Scientist: A phenylalanine sits in a helix of our target, the DNA replication complex GINS protein SLD5 from Digenea, with an alanine and a leucine nearby. We have an 83-residue minibinder to pair with it.

Target: MDAPLAPDLEEIIGGSDEENEADTELLTPAELLKRLVKVWQNEKVAPELLGAHPDLLSLVQDETDRLEAQAKSLPAGDLRAQIKRLQVERIRYMISDYMRTRVSKVEQFAEHILAEERARPDTEPPHLTAEEFLFAKSYTNSIKEYLKSVIVSRLPANMQTVKDEDLAFHPSPHSYVFCRALSRVSSVVVDEPSGGESQSRTVSLTLEPGEQHLLPYSAIKQHVESGNVILI

Starting binder: SKSRFEELLDIIDEDDELLRKTVEKVQGSPRKFEDFLMRVVAAADEPEEIRRAIRILKRMKKMVLPKYRELVQEFLDHLESMQ

The two are predicted to dock like this:
Amino acid sequence: MDAPLAPDLEEIIGGSDEENEADTELLTPAELLKRLVKVWQNEKVAPELLGAHPDLLSLVQDETDRLEAQAKSLPAGDLRAQIKRLQVERIRYMISDYMRTRVSKVEQFAEHILAEERARPDTEPPHLTAEEFLFAKSYTNSIKEYLKSVIVSRLPANMQTVKDEDLAFHPSPHSYVFCRALSRVSSVVVDEPSGGESQSRTVSLTLEPGEQHLLPYSAIKQHVESGNVILI
Amino acid sequence: SKSRFEELLDIIDEDDELLRKTVEKVQGSPRKFEDFLMRVVAAADEPEEIRRAIRILKRMKKMVLPKYRELVQEFLDHLESMQ
């Protein structure tokens, strides 16, 4: 119960996520909105759930509240107030659509997403917010109970077990996506079918800034995560 | 076969001072706090593990900053629905 039993909290629950917070705290309002658009576009196009950006969303929401307050402080009928209200509406739409897209992916791939989170190293930020995690857990439990009550309970006893892996739907990371390089990205490896031959080929590509490509998502996944490629 | 995190949960289930230290460490960052709650729920598969998690979260709710109490309650509600 002394030193050998005392857990090392730094080792068990340690981790640094202060780096992400510092990256977003220095952005101007225009840069925050630009970042939101990229995150929103990437999430809409990606075939799997991308990492969460709760700090970005919090900062954007604060800025949106400030814009709304500015609009209310202007005289009725002022054109500047109408412009600010329209911008507020656009930002709130993007946030709502971003969140709806994420919820849809959680509904579609809940077991896969939960398995990935269990496997994710403590050094990496989670892809789910707490609310999304609870939703995923509740949703998978509801699906299992429904199947048990309607389908599995009507089978012989030896067939009444439902395994989580039997229910998992997996995203298709080999799906082709349109993308644009925001910086130079070298050594993108793509498998191409060889014409008439049995051998598969790998091709290494270099993407220059501004170039648009149609590539498998799996080939550029890490570059989307790093911000060097945006999905379109 | 028991993870280091599960060993921590066993200990803090019976040690309020270690639980308080754990809470102090994780609530310094909203992301660490959320991750801790998710790991507690992820570790609760068997009925006794669920009961342990509920005991821990009920005690945590009394220790956390006010801003985290609603989140802890949401996780408690989830765990209680699993019983």

Colleague: That is the target's F133, near A130 and L134. All structures and effects on binding here are a model's estimates, not measurements.

Scientist: Does the binder replacement K32H reduce affinity?

Colleague: No, predicted affinity stays about the same. In helix 3, K32 only grazes the target's I13 to D17 stretch. Histidine hydrogen-bonds to the I13 backbone and rests on G15, to no evident benefit. The start remains the working design.

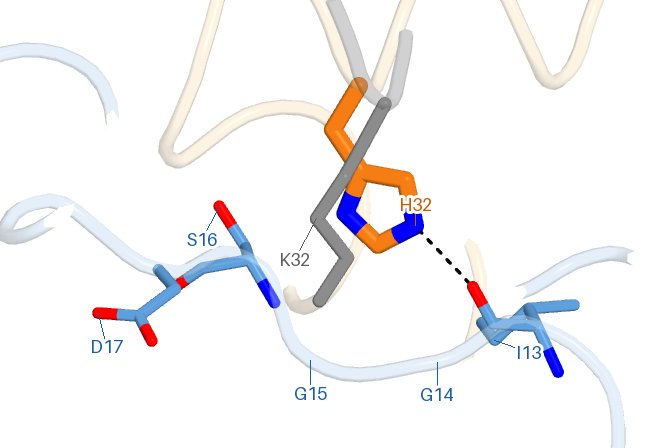
K32H near target I13 to D17, with the old side chain gray, the new one orange and target residues blue. Dashes in these pictures mark polar contacts in a single prediction; a bond that most other predictions lack is treated as absent in the text.

Scientist: Does S29N with F75Q improve recognition?

Colleague: No, predicted recognition worsens, and the mutant has no reliable pose. The binder's loop residue S29 hydrogen-bonds to target D17, while F75 in helix 5 lies against target A130, F133 and L134. Polar glutamine probably suits that greasy patch poorly, but either replacement could be responsible.

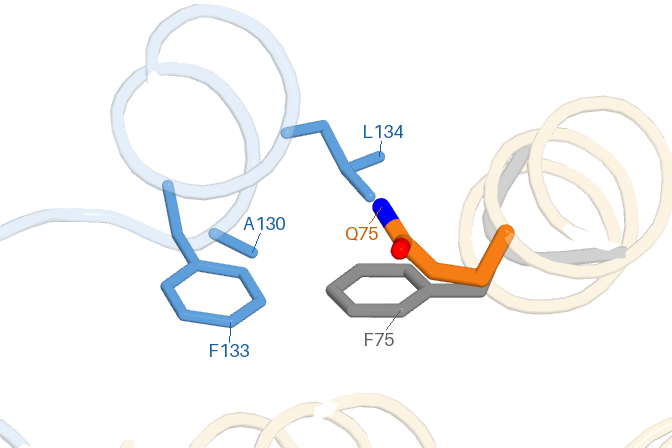
F75Q, laid onto the earlier design's pose, with target A130, F133 and L134.

Scientist: Do S29Y and F75Y give the target a stronger partner?

Colleague: No, a weaker one is predicted, again without a convincing pose. Tyrosine keeps the ring at 75 but adds a hydroxyl that may be awkward to bury. It is also much bulkier than serine at 29, so the cause is ambiguous.

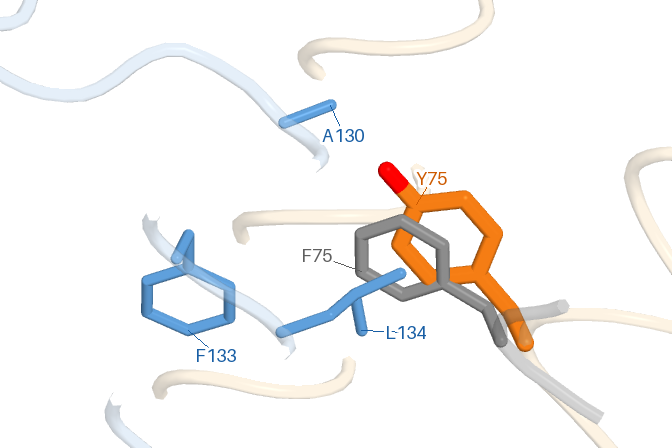
F75Y beside target A130, F133 and L134.

Scientist: What do R31N and K32Q do to affinity?

Colleague: They lower it in the model, which cannot place the mutant with confidence. R31 in helix 3 forms a salt bridge with target D55, which neutral asparagine cannot reproduce. That seems likelier to matter than the glancing contacts of K32, though the two aren't separated.

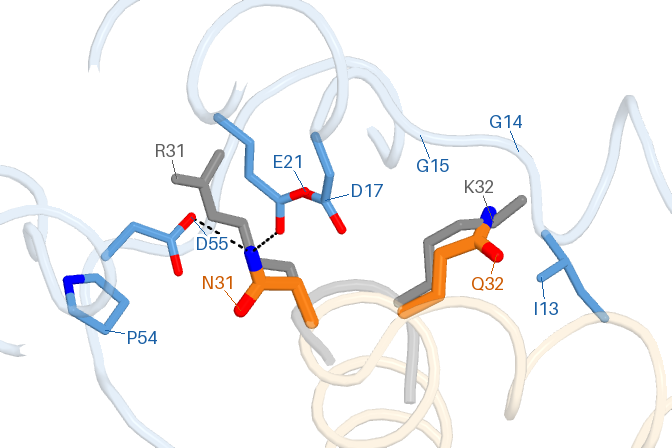
R31N and K32Q with target I13 to G15, D17, E21, P54 and D55.

Scientist: Do K32D and F75H push affinity up or down?

Colleague: Down, by prediction, with no dependable pose. Aspartate at 32 might repel target D17, and histidine offers the A130, F133 and L134 patch a smaller, more polar ring. Either could hurt.

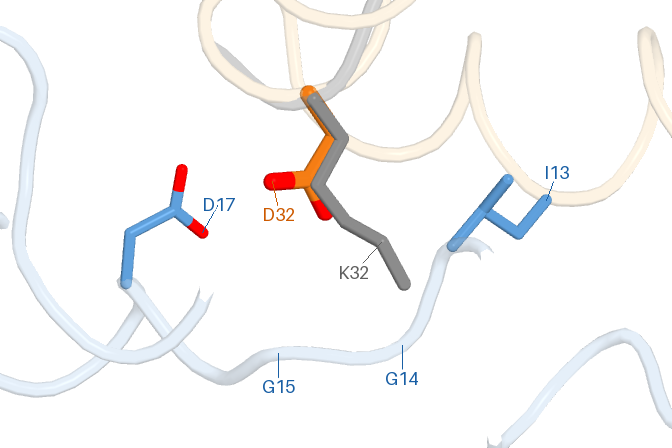
K32D, laid onto the earlier design's pose, with target I13, G14, G15 and D17.

Scientist: Does K21Y reduce affinity?

Colleague: Yes, computed affinity falls, and the pose becomes uncertain. K21 in helix 2 merely brushes target L9, so the contacts don't explain this loss.

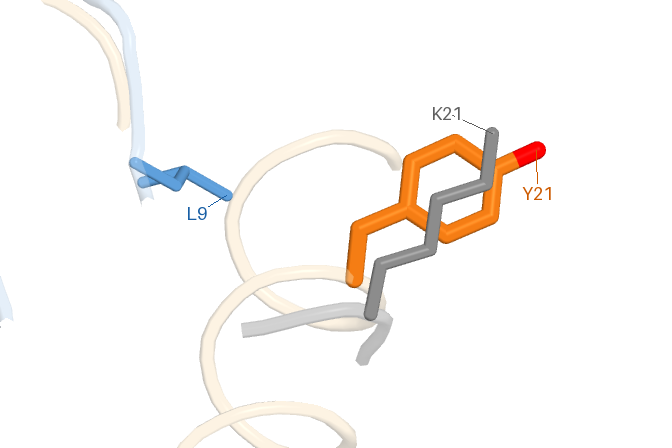
K21Y near target L9.

Scientist: Does R39K improve recognition?

Colleague: No, modelled recognition is essentially unaffected. R39 in helix 3 lies against target D122, forms a salt bridge with it and hydrogen-bonds to the target's I12 backbone. Lysine keeps only the salt bridge, suggesting that a positive charge is enough here. R39 stays in the working design.

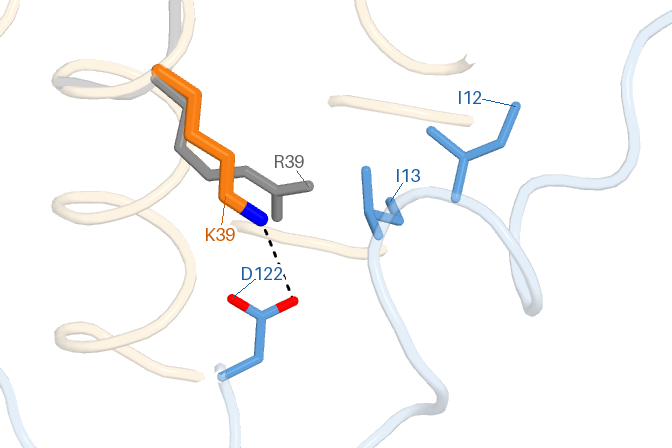
R39K with target I12, I13 and D122.

Scientist: Does L8F make a stronger partner?

Colleague: No, an equivalent one is expected. Leucine and phenylalanine at this helix 1 position both contact target P7, L9 and I12, while the binder's I11 loses P7. Extra hydrophobic bulk apparently earns nothing, and L8 stays.

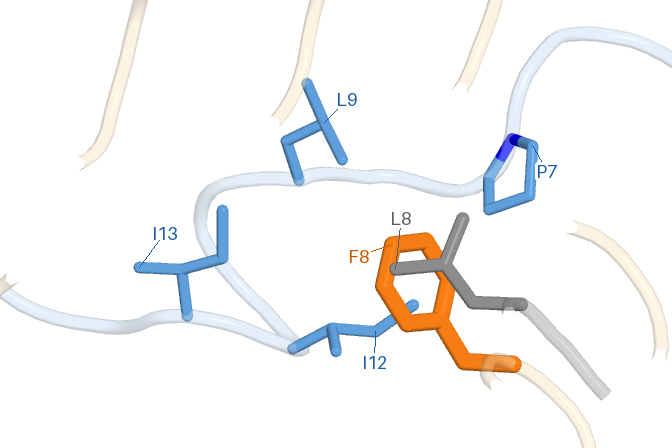
L8F beside target P7, L9, I12 and I13.

Scientist: What do K32Y and M82H do to affinity?

Colleague: They leave it roughly alone in the prediction. Tyrosine at 32 just skims target G15. In helix 5, histidine settles against target N141, which M82 hardly reaches. These look like peripheral contacts, and neither replacement is kept.

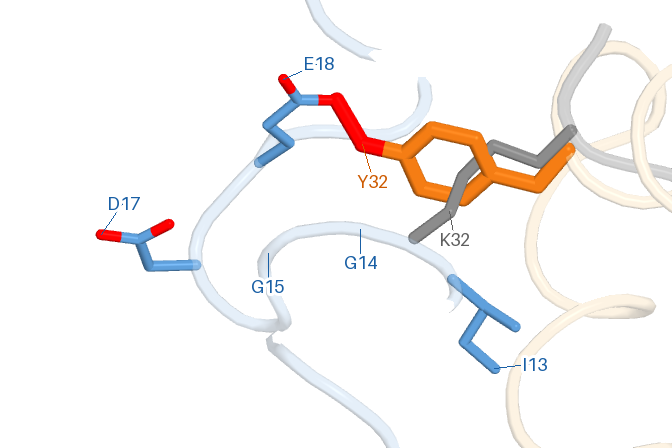
K32Y near target I13, G14, G15, D17 and E18.

Scientist: Up or down for V41T with H78S?

Colleague: Up, the model says, and this mutant becomes the working design. Threonine in helix 3 contacts target F133 just as the similarly shaped valine does. In helix 5, H78 presses on target L134 and K137, whereas serine scarcely meets L134, and the binder's M82 now reaches K137. A smaller residue at 78 may let the helix sit more comfortably, but neither replacement can be credited alone.

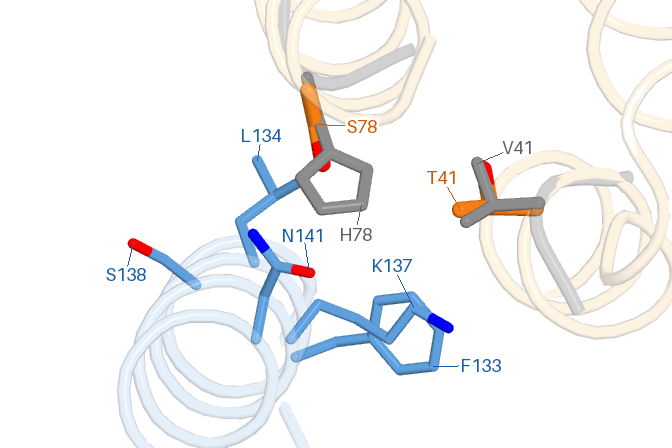
H78S and V41T with target F133, L134, K137, S138 and N141.

Scientist: Do M38R and S78F reduce affinity?

Colleague: Yes, the predicted drop is large, and no trustworthy pose remains. M38 in helix 3 nestles against target P126, T129, A130 and F133, a mostly nonpolar surface where arginine would probably bury its charge. Phenylalanine also puts bulk back at 78, perhaps crowding target L134.

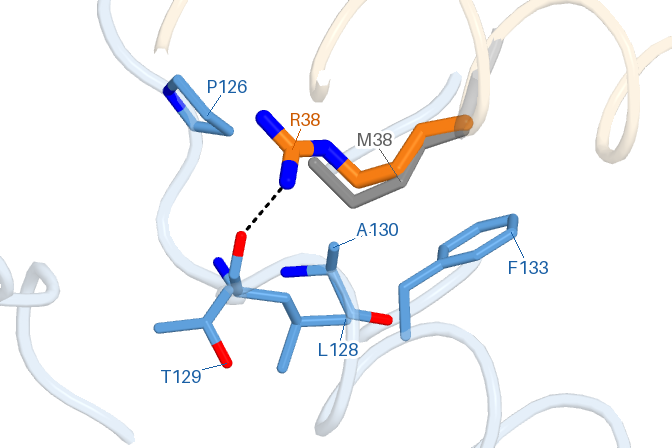
M38R with target P126, L128, T129, A130 and F133.

Scientist: Does A42F improve recognition?

Colleague: Yes, predicted recognition improves, and A42F joins the working design. In helix 3, alanine barely reaches target R118 and F133. Phenylalanine fits against L114, E117, R118 and F133, and its backbone hydrogen-bonds to R118. The ring probably fills vacant space, meeting both nonpolar side chains and the carbon stems of charged ones. The binder's E34 and L71 also gain contacts with target A130. With a single replacement, the credit is clear.

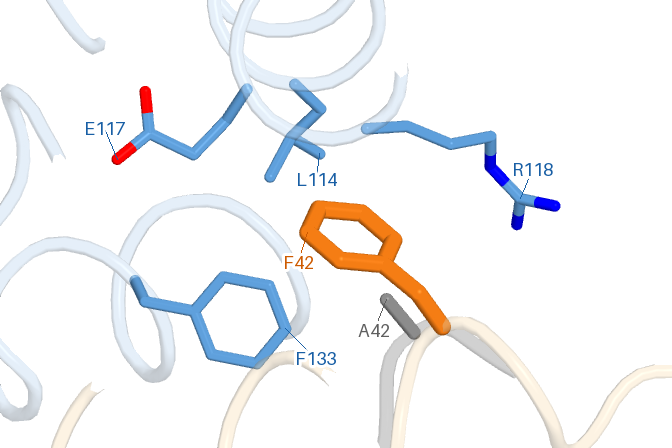
A42F with target L114, E117, R118 and F133.

Scientist: Do D35R and F75R give a stronger partner?

Colleague: No, a far weaker one is predicted, with no settled pose. D35 in helix 3 only lightly touches target P126. Arginine at 75 brings a charge to the hydrophobic patch that phenylalanine covers, making it the likelier culprit, although the charge reversal at 35 may contribute.

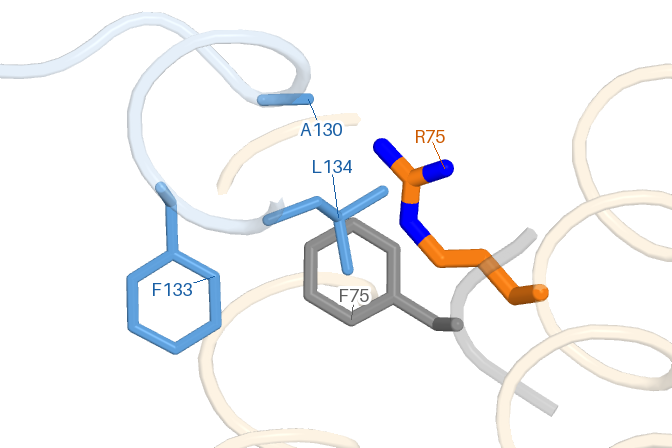
F75R beside target A130, F133 and L134.

Scientist: What do L8K and T41V do to affinity?

Colleague: They raise it in the model, and both enter the working design. Lysine gives up leucine's contacts with target P7, L9, I12 and I13, and the binder's R4, L18 and K25 also lose contacts along that stretch. The restored valine still meets target F133. Perhaps its extra hydrophobicity helps, but the contacts don't establish why the pair gains. They do suggest that gripping the target's N-terminal stretch is dispensable.

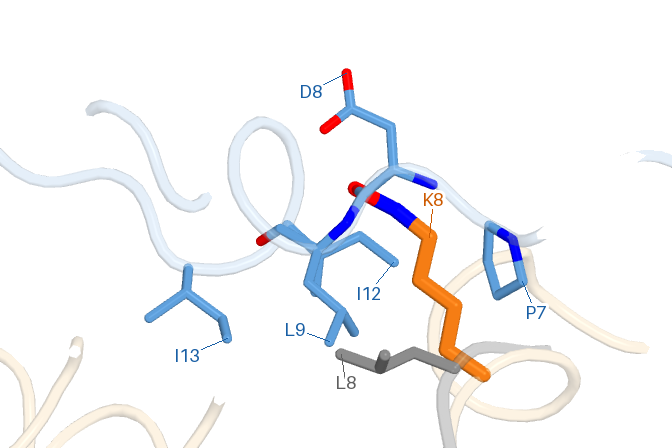
L8K near target P7, D8, L9, I12 and I13.

Scientist: Do V26W and F75V move affinity up or down?

Colleague: Sharply down, as computed, without a credible pose. Valine at 75 is nonpolar but probably too short to span target A130, F133 and L134. V26 in helix 2 has no lasting target contact by now, though tryptophan there might disturb the binder's own fold.

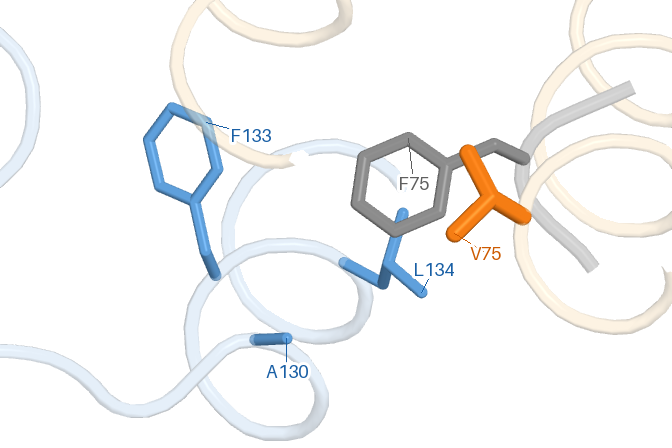
F75V beside target A130, F133 and L134.

Scientist: Do L18R and F75S reduce affinity?

Colleague: Yes, a steep fall is predicted, and the placement is unreliable. L18 in helix 2 no longer holds the target steadily, while serine at 75 would leave the hydrophobic patch largely uncovered. I suspect the lost ring, without ruling out the arginine.

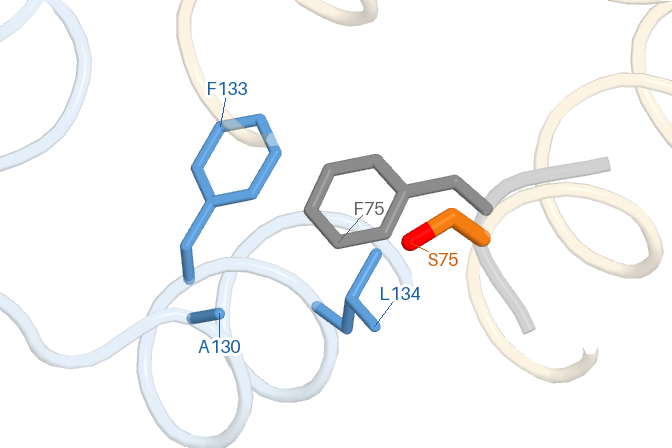
F75S beside target A130, F133 and L134.

Scientist: Do E74D and M82Y improve recognition?

Colleague: No, predicted recognition hardly changes. In helix 5, E74 sits near the like charge of target E131, whereas the shorter aspartate just grazes L134. M82 makes slight contact with target K137, while tyrosine leans on K137 and N141 and hydrogen-bonds to N141. These favorable-looking changes bring no net gain, and neither is kept.

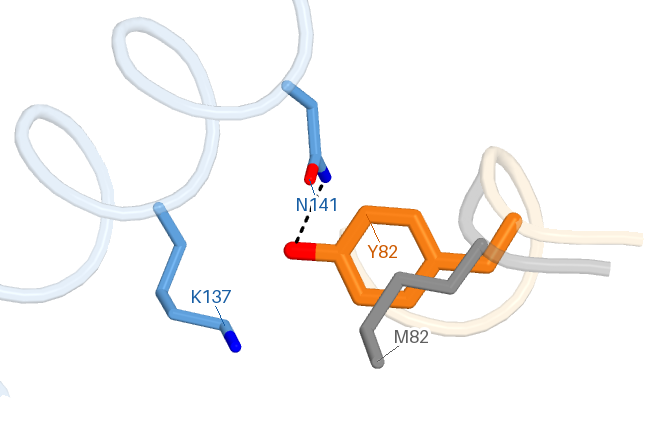
M82Y with target K137 and N141.

Scientist: Do K25R and E74S give the target a stronger partner?

Colleague: No, the model expects an equivalent one. Arginine in helix 2 reaches target E10 and I13, where K25 has no persistent contact. Serine removes the negative charge near target E131 and only brushes L134. That repulsion seems to cost little, and the working design is unchanged.

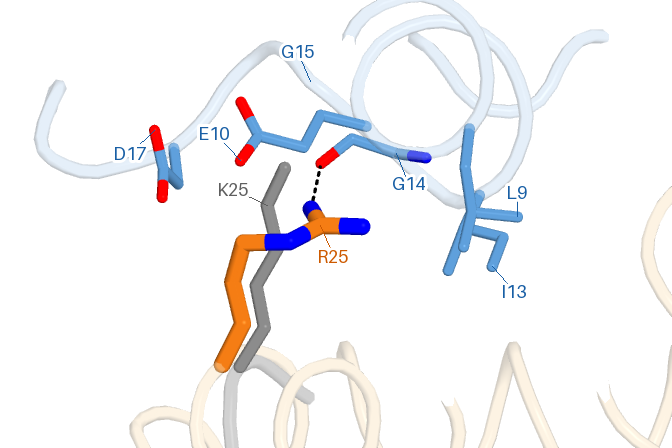
K25R with target L9, E10, I13, G14, G15 and D17.

Scientist: Which design comes out best overall?

Colleague: The working design carrying L8K, A42F and H78S, with valine back at 41. It is predicted to bind far better than the start, with a confidently modelled interface.

Final binder: SKSRFEEKLDIIDEDDELLRKTVEKVQGSPRKFEDFLMRVVFAADEPEEIRRAIRILKRMKKMVLPKYRELVQEFLDSLESMQ

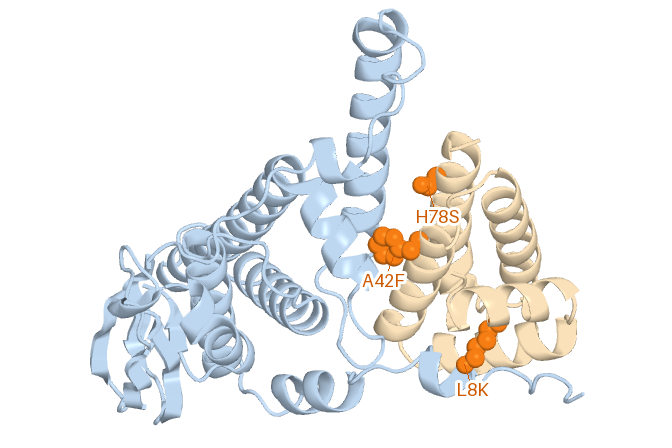
The whole final complex, with the target pale blue, the binder pale orange and the side chains that differ from the start as orange spheres.

Scientist: So what does this target want from a binder?

Colleague: The predictions favor a hydrophobic cluster around target F133, supplied by binder helices 3 and 5. The best-supported gain is a large aromatic side chain at 42, reaching target L114, E117 and R118. Beside it, they favor nonpolar M38 against target P126 and F133, valine or the similarly sized threonine at 41, and L71 on target A130. They also favor keeping F75 across target A130, F133 and L134. Every mutant replacing it fares worse, although each carries a second replacement.

Around that core, binder R31 contacts target P54 and the P126 backbone, E34 meets A130, and D35 meets P126. Binder R39 lies against target D122, where lysine also serves in an earlier design, and D45 forms a salt bridge with target R118. A small residue appears to suit 78.

The predictions argue against arginine at 38 or 75, smaller or more polar residues at 75, bulk at 78 and tyrosine at 21, with only the last tested alone. They give little reward for extra contacts with the target's N-terminal stretch or at the rim near N141.